Researcher: The target is an antitoxin Xre-like helix-turn-helix domain-containing protein from Gammaproteobacteria. Its site is mostly helical, and the binder is an antibody Fv.

Target: MYNQDVTARRGIAQLALKGFFNMASRWQLTRPEAMTLLGLTATSTYANWKNGKTGTIPRDTLERISYLLNIDDSLRAYLPTDTAIIQRLRHPQTPHEKSTSFIERMLQGNVIDIYLVQQELLQHGEQARKQAG

Starting design: VH: QVQLVQSGAEVKKPGSSVKVSCKASGGTFSTGKMHWVRQAPGQGLEYLGYIWPESGDTNYNEKFKGRVTITADKSTSTAYMELSSLRSEDTAVYYCARDSDRGLRIDIEYWGQGTMVTVSS VL: DVVMTQSPLSLPVTLGQPASISCRSSQSLELLLGIGKFYWFQQRPGQSPRRLIYKVSNRDSGVPDRFSGSGSGTDFTLKISRVEAEDVGVYYCMQALLDLVTFGQGTKLEIK

Computed backbone of the complex, before any changes:
Amino acid sequence: MYNQDVTARRGIAQLALKGFFNMASRWQLTRPEAMTLLGLTATSTYANWKNGKTGTIPRDTLERISYLLNIDDSLRAYLPTDTAIIQRLRHPQTPHEKSTSFIERMLQGNVIDIYLVQQELLQHGEQARKQAG
Amino acid sequence: QVQLVQSGAEVKKPGSSVKVSCKASGGTFSTGKMHWVRQAPGQGLEYLGYIWPESGDTNYNEKFKGRVTITADKSTSTAYMELSSLRSEDTAVYYCARDSDRGLRIDIEYWGQGTMVTVSS
Amino acid sequence: DVVMTQSPLSLPVTLGQPASISCRSSQSLELLLGIGKFYWFQQRPGQSPRRLIYKVSNRDSGVPDRFSGSGSGTDFTLKISRVEAEDVGVYYCMQALLDLVTFGQGTKLEIK
Repeated sequence: MYNQDVTARRGIAQLALKGFFNMASRWQLTRPEAMTLLGLTATSTYANWKNGKTGTIPRDTLERISYLLNIDDSLRAYLPTDTAIIQRLRHPQTPHEKSTSFIERMLQGNVIDIYLVQQELLQHGEQARKQAG
Repeated sequence: QVQLVQSGAEVKKPGSSVKVSCKASGGTFSTGKMHWVRQAPGQGLEYLGYIWPESGDTNYNEKFKGRVTITADKSTSTAYMELSSLRSEDTAVYYCARDSDRGLRIDIEYWGQGTMVTVSS
Repeated sequence: DVVMTQSPLSLPVTLGQPASISCRSSQSLELLLGIGKFYWFQQRPGQSPRRLIYKVSNRDSGVPDRFSGSGSGTDFTLKISRVEAEDVGVYYCMQALLDLVTFGQGTKLEIK
């Protein structure tokens, strides 16, 4: 089995992190929220990554970023403003749990939490694009 | 419907600069990226960079960094590309292009009609 | 540092026959976990480019169903099931790995 912990090349890592921090700014994430979504516990690592001071990043981090960017893409298919997107992310969703929002589900801290939100929103976003376009 | 209308053809001398404009209509100017791409006669497409008008953020192809400046004026829904220190190799049709989505990823869909810039002595 | 290599660069085709254009990425887009996006553009003679295919296989509005896109990883293909006279032009693949945009060299499709 090929090594599942293959790290992203330095150039790709910097691009992925730039995309993440742009998204984090538009979603108005707090630093603790952003760190949790990246799977980070060390604030020094977070500060370095935010400032473009990174080598490679773990595959786990690349997966998290990929899922989050797909979530953003799906939401923008049917929500016209960043305000609407933020409200959708933070508003409790009845089918999943009382008082549990998409952001709260993802902030459980595991890659699978982000992946499951991605899967739920992916089909909805695809249908919205077809209907809109 | 998004439409992109570019400024007219220009003839320039080597060493000078050119500034091409791209006016967008139909859709929201500030939320999508505006891209610039050029095509030398008989050649393929070459990416120059983009601006995100909402924030003013830019990103440039390394080949052109230091010579290209991309700006936007939200009040007129117009983006600009300025290329300095022109050489004959910069002779090309310059296109603006615009994202289809308001997303963080690049998704070029709409293109301007192109602006021919000729650099000759 | 992604390079997109198209093949063939020149493609003469008889009207009504199929055509196939290939594009190879120097980096696997699947190994980048979907942060890369892949597109096909058509440029008819004397016109601006027009997007044909987005996200590997989705046809843009107004694109005939004789056009199809496929591929994954490093290898992507545009197929035209039955070439018509209006299909003459140059076809470009493009990848967008976040802010990094790279075009292929172009494939000139001509009716022989």

Modeller: All structures and binding outcomes here are computed, not measured. HC and LC mark the binder's heavy and light chains, and numbering is sequential along each chain.

Researcher: HC R105 lies against target L69 and hydrogen-bonds to N70. Would you keep HC R105->F or drop it?

Modeller: Keep it; predicted binding improves, making this the working design. The ring rests on target L69 and D73. LC K37 picks up a hydrogen bond to target N70, while HC L104 leaves target R26 and D72. A nonpolar side chain probably suits the target's leucine better.

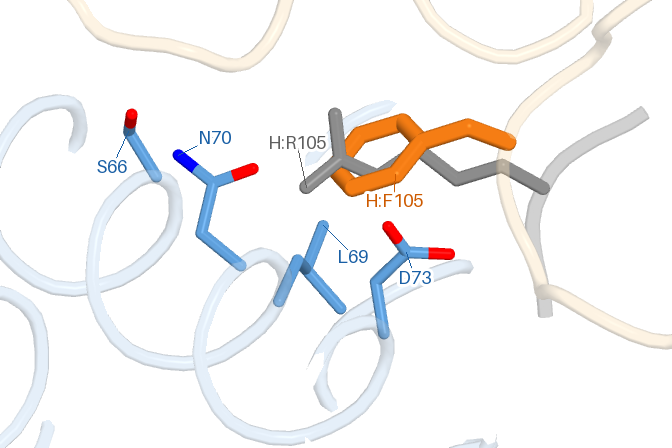
HC R105->F near target S66, L69, N70 and D73, with the old side chain gray, the new one orange and target residues blue. In every panel, a dashed line is a polar contact in that particular model; only those that persist from model to model count as bonds in the text.

Researcher: LC L98 touches target L15, A16 and L69. Does LC L98->Q bind less well than the working design?

Modeller: Yes, far less well in the prediction. No reliable pose emerges, but a polar amide probably fits this hydrophobic patch poorly.

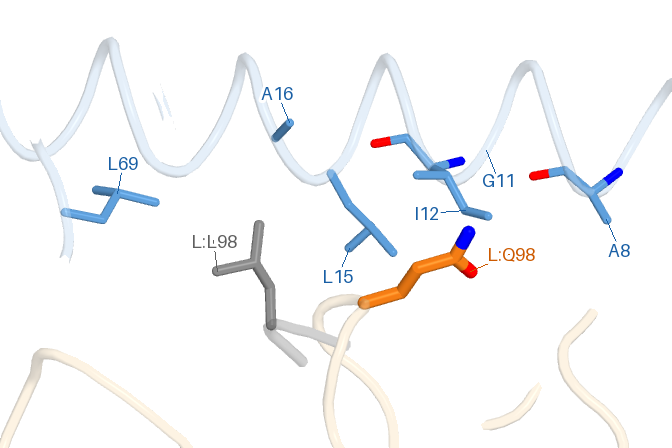
LC L98->Q, overlaid on the earlier pose, near target I12, L15, A16 and L69.

Researcher: Should LC L98->H, facing that same patch, be avoided?

Modeller: Yes, predicted binding drops sharply, again without a dependable pose. Histidine's polar ring seems no better a substitute, so leucine stays.

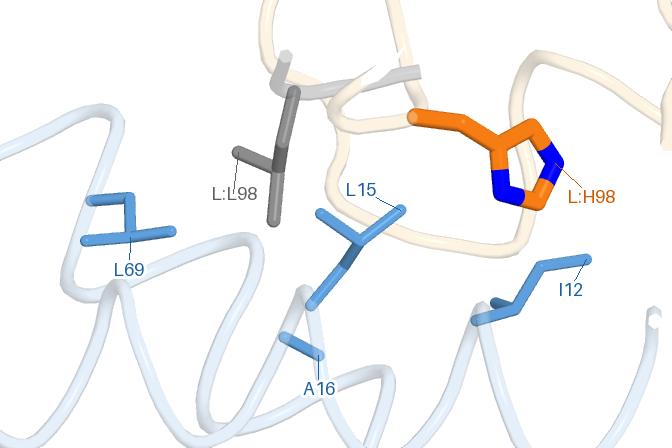
LC L98->H, overlaid on the earlier pose, near target I12, L15, A16 and L69.

Researcher: The backbone of LC L33 hydrogen-bonds to target S66. Does LC L33->K hurt binding?

Modeller: No, predicted binding is essentially unchanged. The pose shifts, lysine only grazes target S66, and LC K37 loses its bond to target N70. These losses don't explain the tie. Neutral edits aren't carried forward.

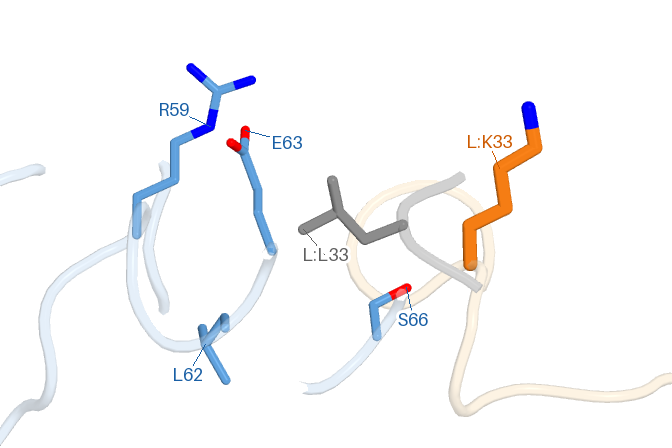
LC L33->K near target R59, L62, E63 and S66.

Researcher: LC L100 rests on target L15. Would you keep LC L100->I?

Modeller: Either way; modelled binding doesn't shift. Isoleucine makes the same contact, apparently an even hydrophobic exchange, and HC R102 gains a backbone hydrogen bond to target R26.

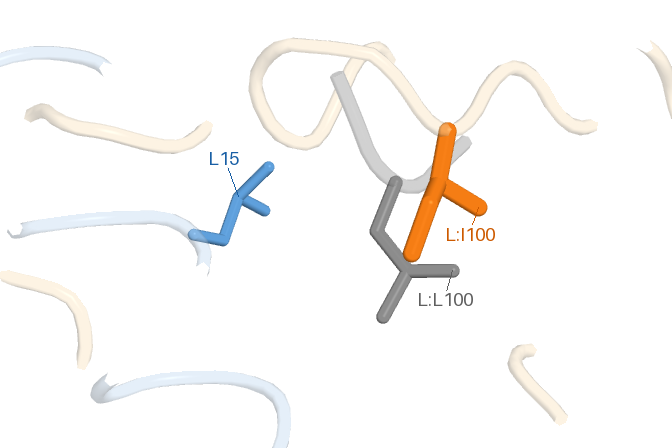
LC L100->I beside target L15.

Researcher: HC R102 hydrogen-bonds to the backbone of target L79. Does HC R102->M bind less well?

Modeller: No, it is predicted to bind just as well. That bond goes, but methionine's backbone bonds to target R26, which may compensate.

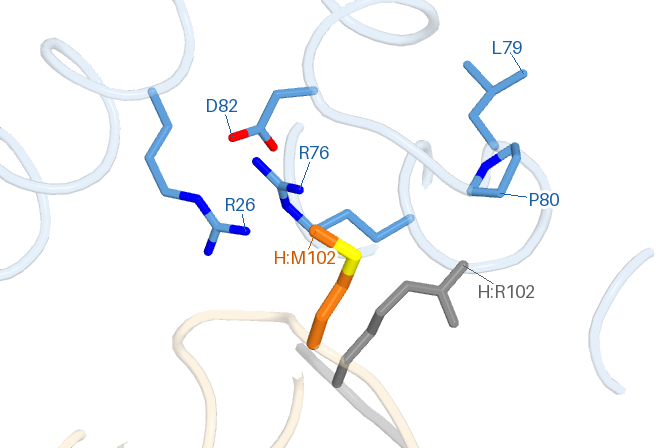
HC R102->M near target R26, R76, L79, P80 and D82.

Researcher: Back at LC L98, against target L15, A16 and L69, should LC L98->V be avoided?

Modeller: Not necessarily; it is computed to be neutral. Valine retains only the contact with target L15, suggesting that nonpolar character matters more here than reach.

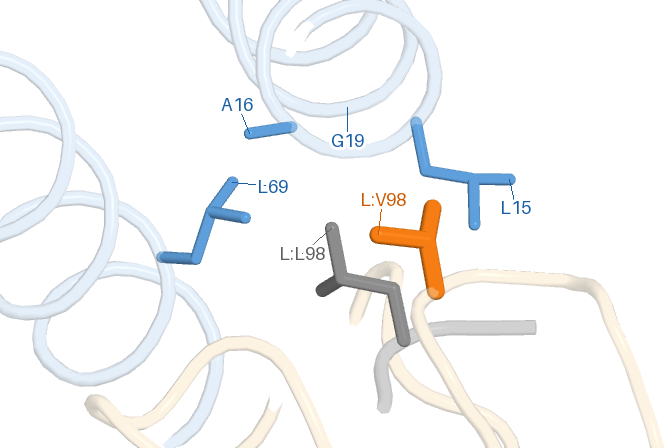
LC L98->V near target L15, A16, G19 and L69.

Researcher: LC G34 makes a backbone hydrogen bond to target S66. Does LC G34->Q hurt?

Modeller: No, expected binding stays about level. In a shifted pose, glutamine's backbone bonds to target S66 and N70, and the residue lies against S66 and Y67. The added contacts bring no evident benefit.

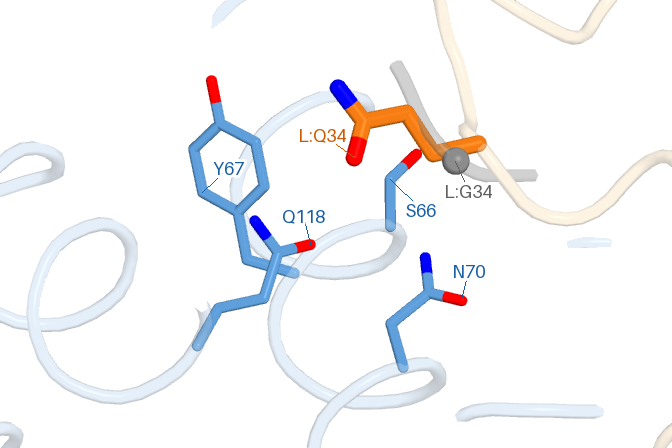
LC G34->Q near target S66, Y67, N70 and Q118.

Researcher: HC D101 sits near target D73, another negative charge. Keep HC D101->N or drop it?

Modeller: Keep it; predicted binding improves, and it joins the working design. Asparagine hydrogen-bonds to target D73, and HC L104 gains contact with target G19. The similarly sized, uncharged amide likely turns repulsion into attraction.

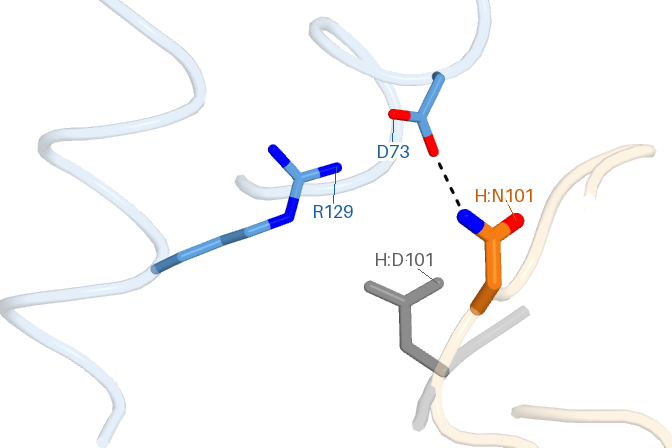
HC D101->N near target D73 and R129.

Researcher: LC L98 now touches target L15 and L69. Does LC L98->Q bind less well than this updated working design?

Modeller: Yes, the prediction is again far worse, with no trustworthy pose. The gain elsewhere apparently can't offset a polar group in this patch.

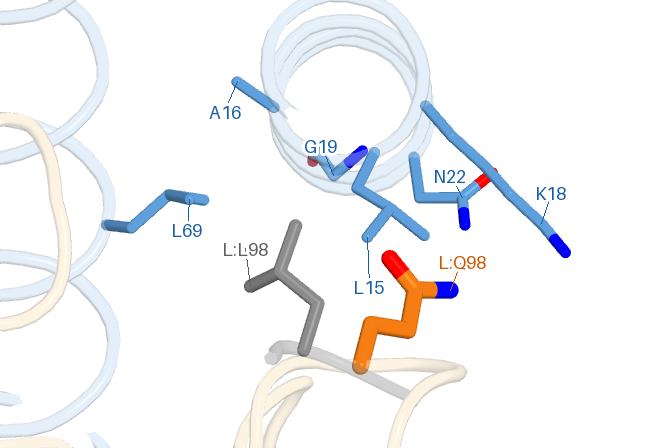
LC L98->Q near target L15, A16, G19 and L69.

Researcher: LC I35 contacts target A16. Should LC I35->F be avoided?

Modeller: Not necessarily; its predicted effect is neutral. The ring keeps target A16 and also reaches L62, I65, S66 and L69. There seems to be room for bulk, though the contacts don't explain why it earns nothing.

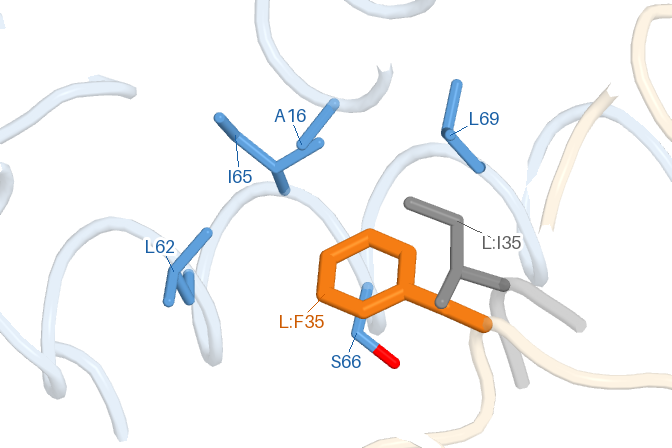
LC I35->F near target A16, L62, I65, S66 and L69.

Researcher: LC L33 now leans on target L62 and E63, with its backbone bonded to S66. Does LC L33->V hurt?

Modeller: No, modelled binding hardly changes. The backbone bond survives, the packing goes, and LC L97 loses touch with target L15. Those side-chain contacts look dispensable.

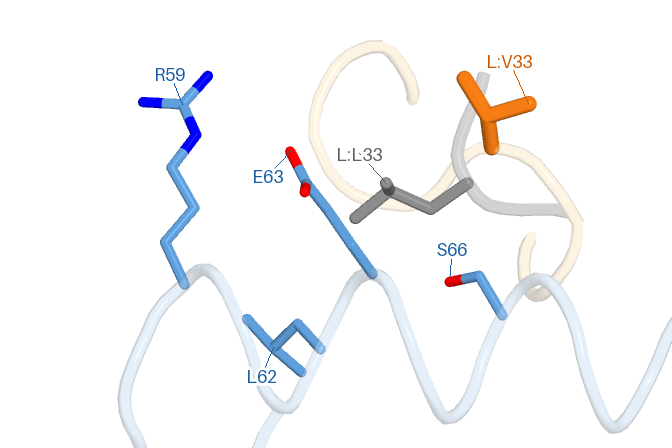
LC L33->V near target R59, L62, E63 and S66.

Researcher: LC L97 touches target L15, and LC L98 touches target L15 and L69. Would you keep LC L97->G + LC L98->V?

Modeller: Drop it; predicted binding suffers badly. Glycine has no stable contact, and valine moves to target G19. HC R102 gains a backbone bond to target R26, and LC D99 settles against target K18. Valine alone is tolerated in an earlier working design, so glycine's flexibility or the joint retreat from target L15 may be responsible.

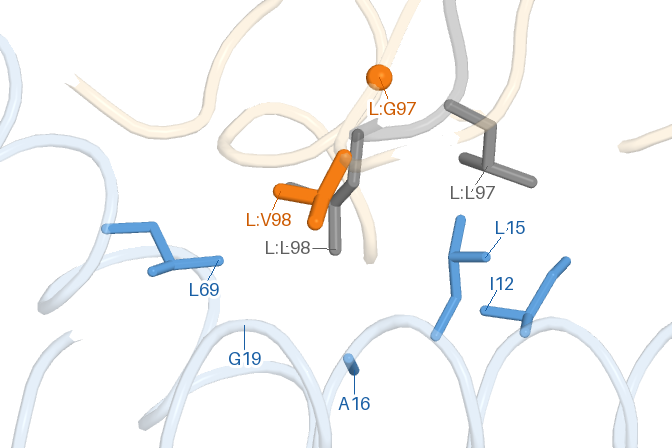
LC L97->G + LC L98->V near target I12, L15, A16, G19 and L69.

Researcher: HC F105 lies against target L69, N70 and D73. Does HC F105->I bind less well?

Modeller: No, about as well by prediction. Isoleucine keeps only target D73, while LC L31, L32 and L33 gain contacts with target I12, A16 and Y67, respectively. An aromatic ring seems optional.

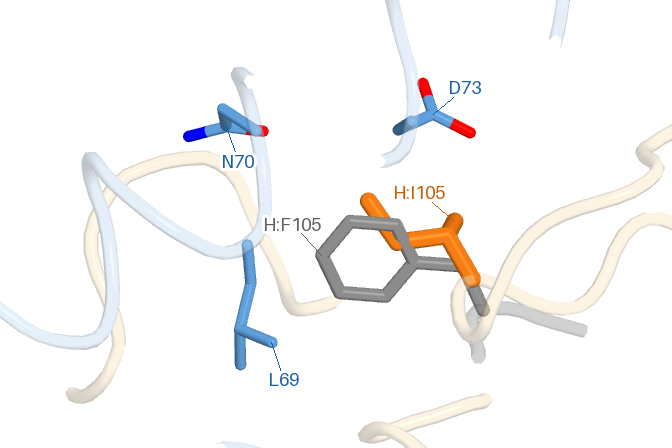
HC F105->I near target L69, N70 and D73.

Researcher: LC G34 still has its backbone bond to target S66. Should LC G34->V be avoided?

Modeller: Yes, computed binding drops. Valine touches target S66 but loses the bond. Since glutamine is tolerated, branching next to the backbone is a likelier problem than size.

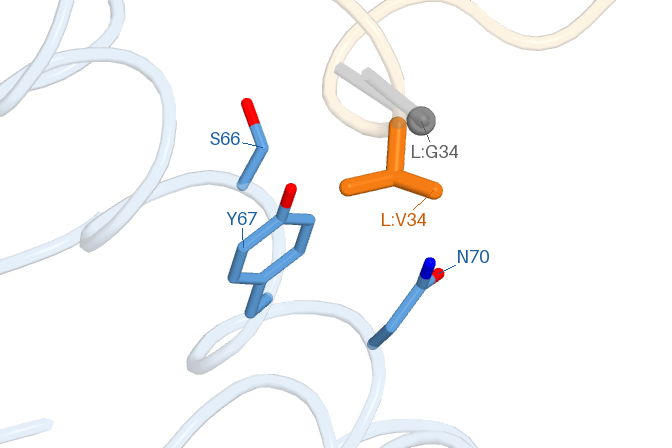
LC G34->V near target S66, Y67 and N70.

Researcher: HC S55 has no lasting target contact, and LC K37 only brushes target N70. Does HC S55->Y + LC K37->R hurt?

Modeller: No, it helps predicted binding, and both edits enter the working design. Tyrosine lies against target R26 and hydrogen-bonds to D82. Arginine hydrogen-bonds to target N70 and forms a salt bridge with D73. LC G34 gains a backbone bond to target N70, while LC L97 leaves target L15. Either edit, or both, could supply the gain.

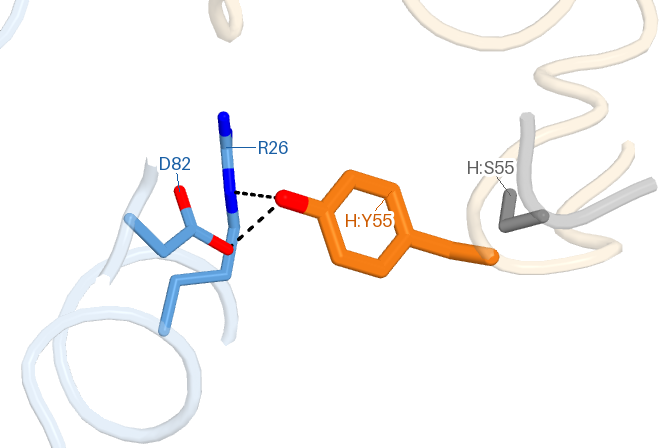
HC S55->Y near target R26 and D82.

Researcher: With HC Y55 against target R26 and bonded to D82, would you keep HC Y55->M?

Modeller: Drop it; modelled binding suffers. Methionine still touches target R26 but loses the bond to D82, suggesting that tyrosine's hydroxyl contributes.

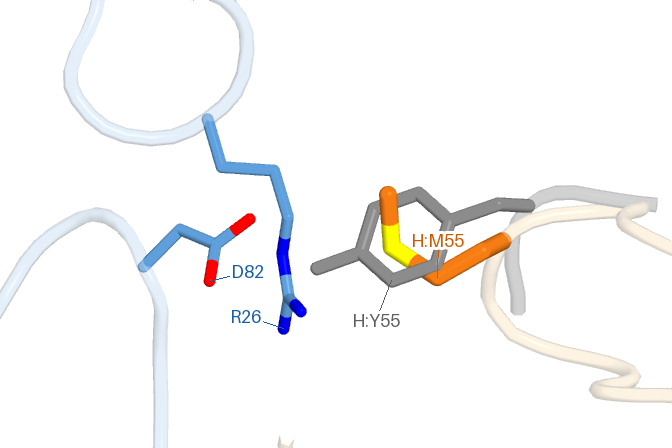
HC Y55->M near target R26 and D82.

Researcher: Which design ranks best overall?

Modeller: The one carrying HC S55->Y + HC D101->N + HC R105->F + LC K37->R. Its predicted binding is far better than the starting design's, with moderate confidence in the interface.

Final design: VH: QVQLVQSGAEVKKPGSSVKVSCKASGGTFSTGKMHWVRQAPGQGLEYLGYIWPEYGDTNYNEKFKGRVTITADKSTSTAYMELSSLRSEDTAVYYCARDSNRGLFIDIEYWGQGTMVTVSS VL: DVVMTQSPLSLPVTLGQPASISCRSSQSLELLLGIGRFYWFQQRPGQSPRRLIYKVSNRDSGVPDRFSGSGSGTDFTLKISRVEAEDVGVYYCMQALLDLVTFGQGTKLEIK

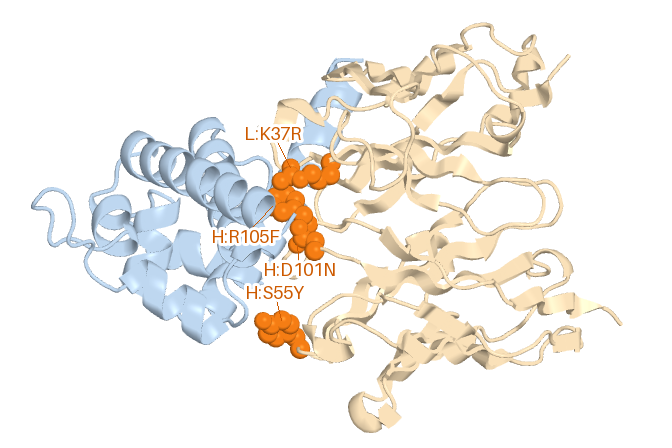
The final complex, with the target pale blue, the binder pale orange and side chains that differ from the start as orange spheres.

Researcher: What does this target want from a binder?

Modeller: The predictions favor nonpolar side chains around target L15 and L69: leucine or valine at LC 98, and phenylalanine or isoleucine at HC 105. Facing target D73, they favor an uncharged hydrogen-bond donor at HC 101. They also favor tyrosine at HC 55, spanning target R26 and D82, together with arginine at LC 37, facing target N70 and D73, though the arginine's separate contribution is unknown.

They disfavor glutamine or histidine at LC 98, shrinking LC 97 and 98 together, valine at LC 34, methionine in place of HC Y55, and a negative charge beside target D73.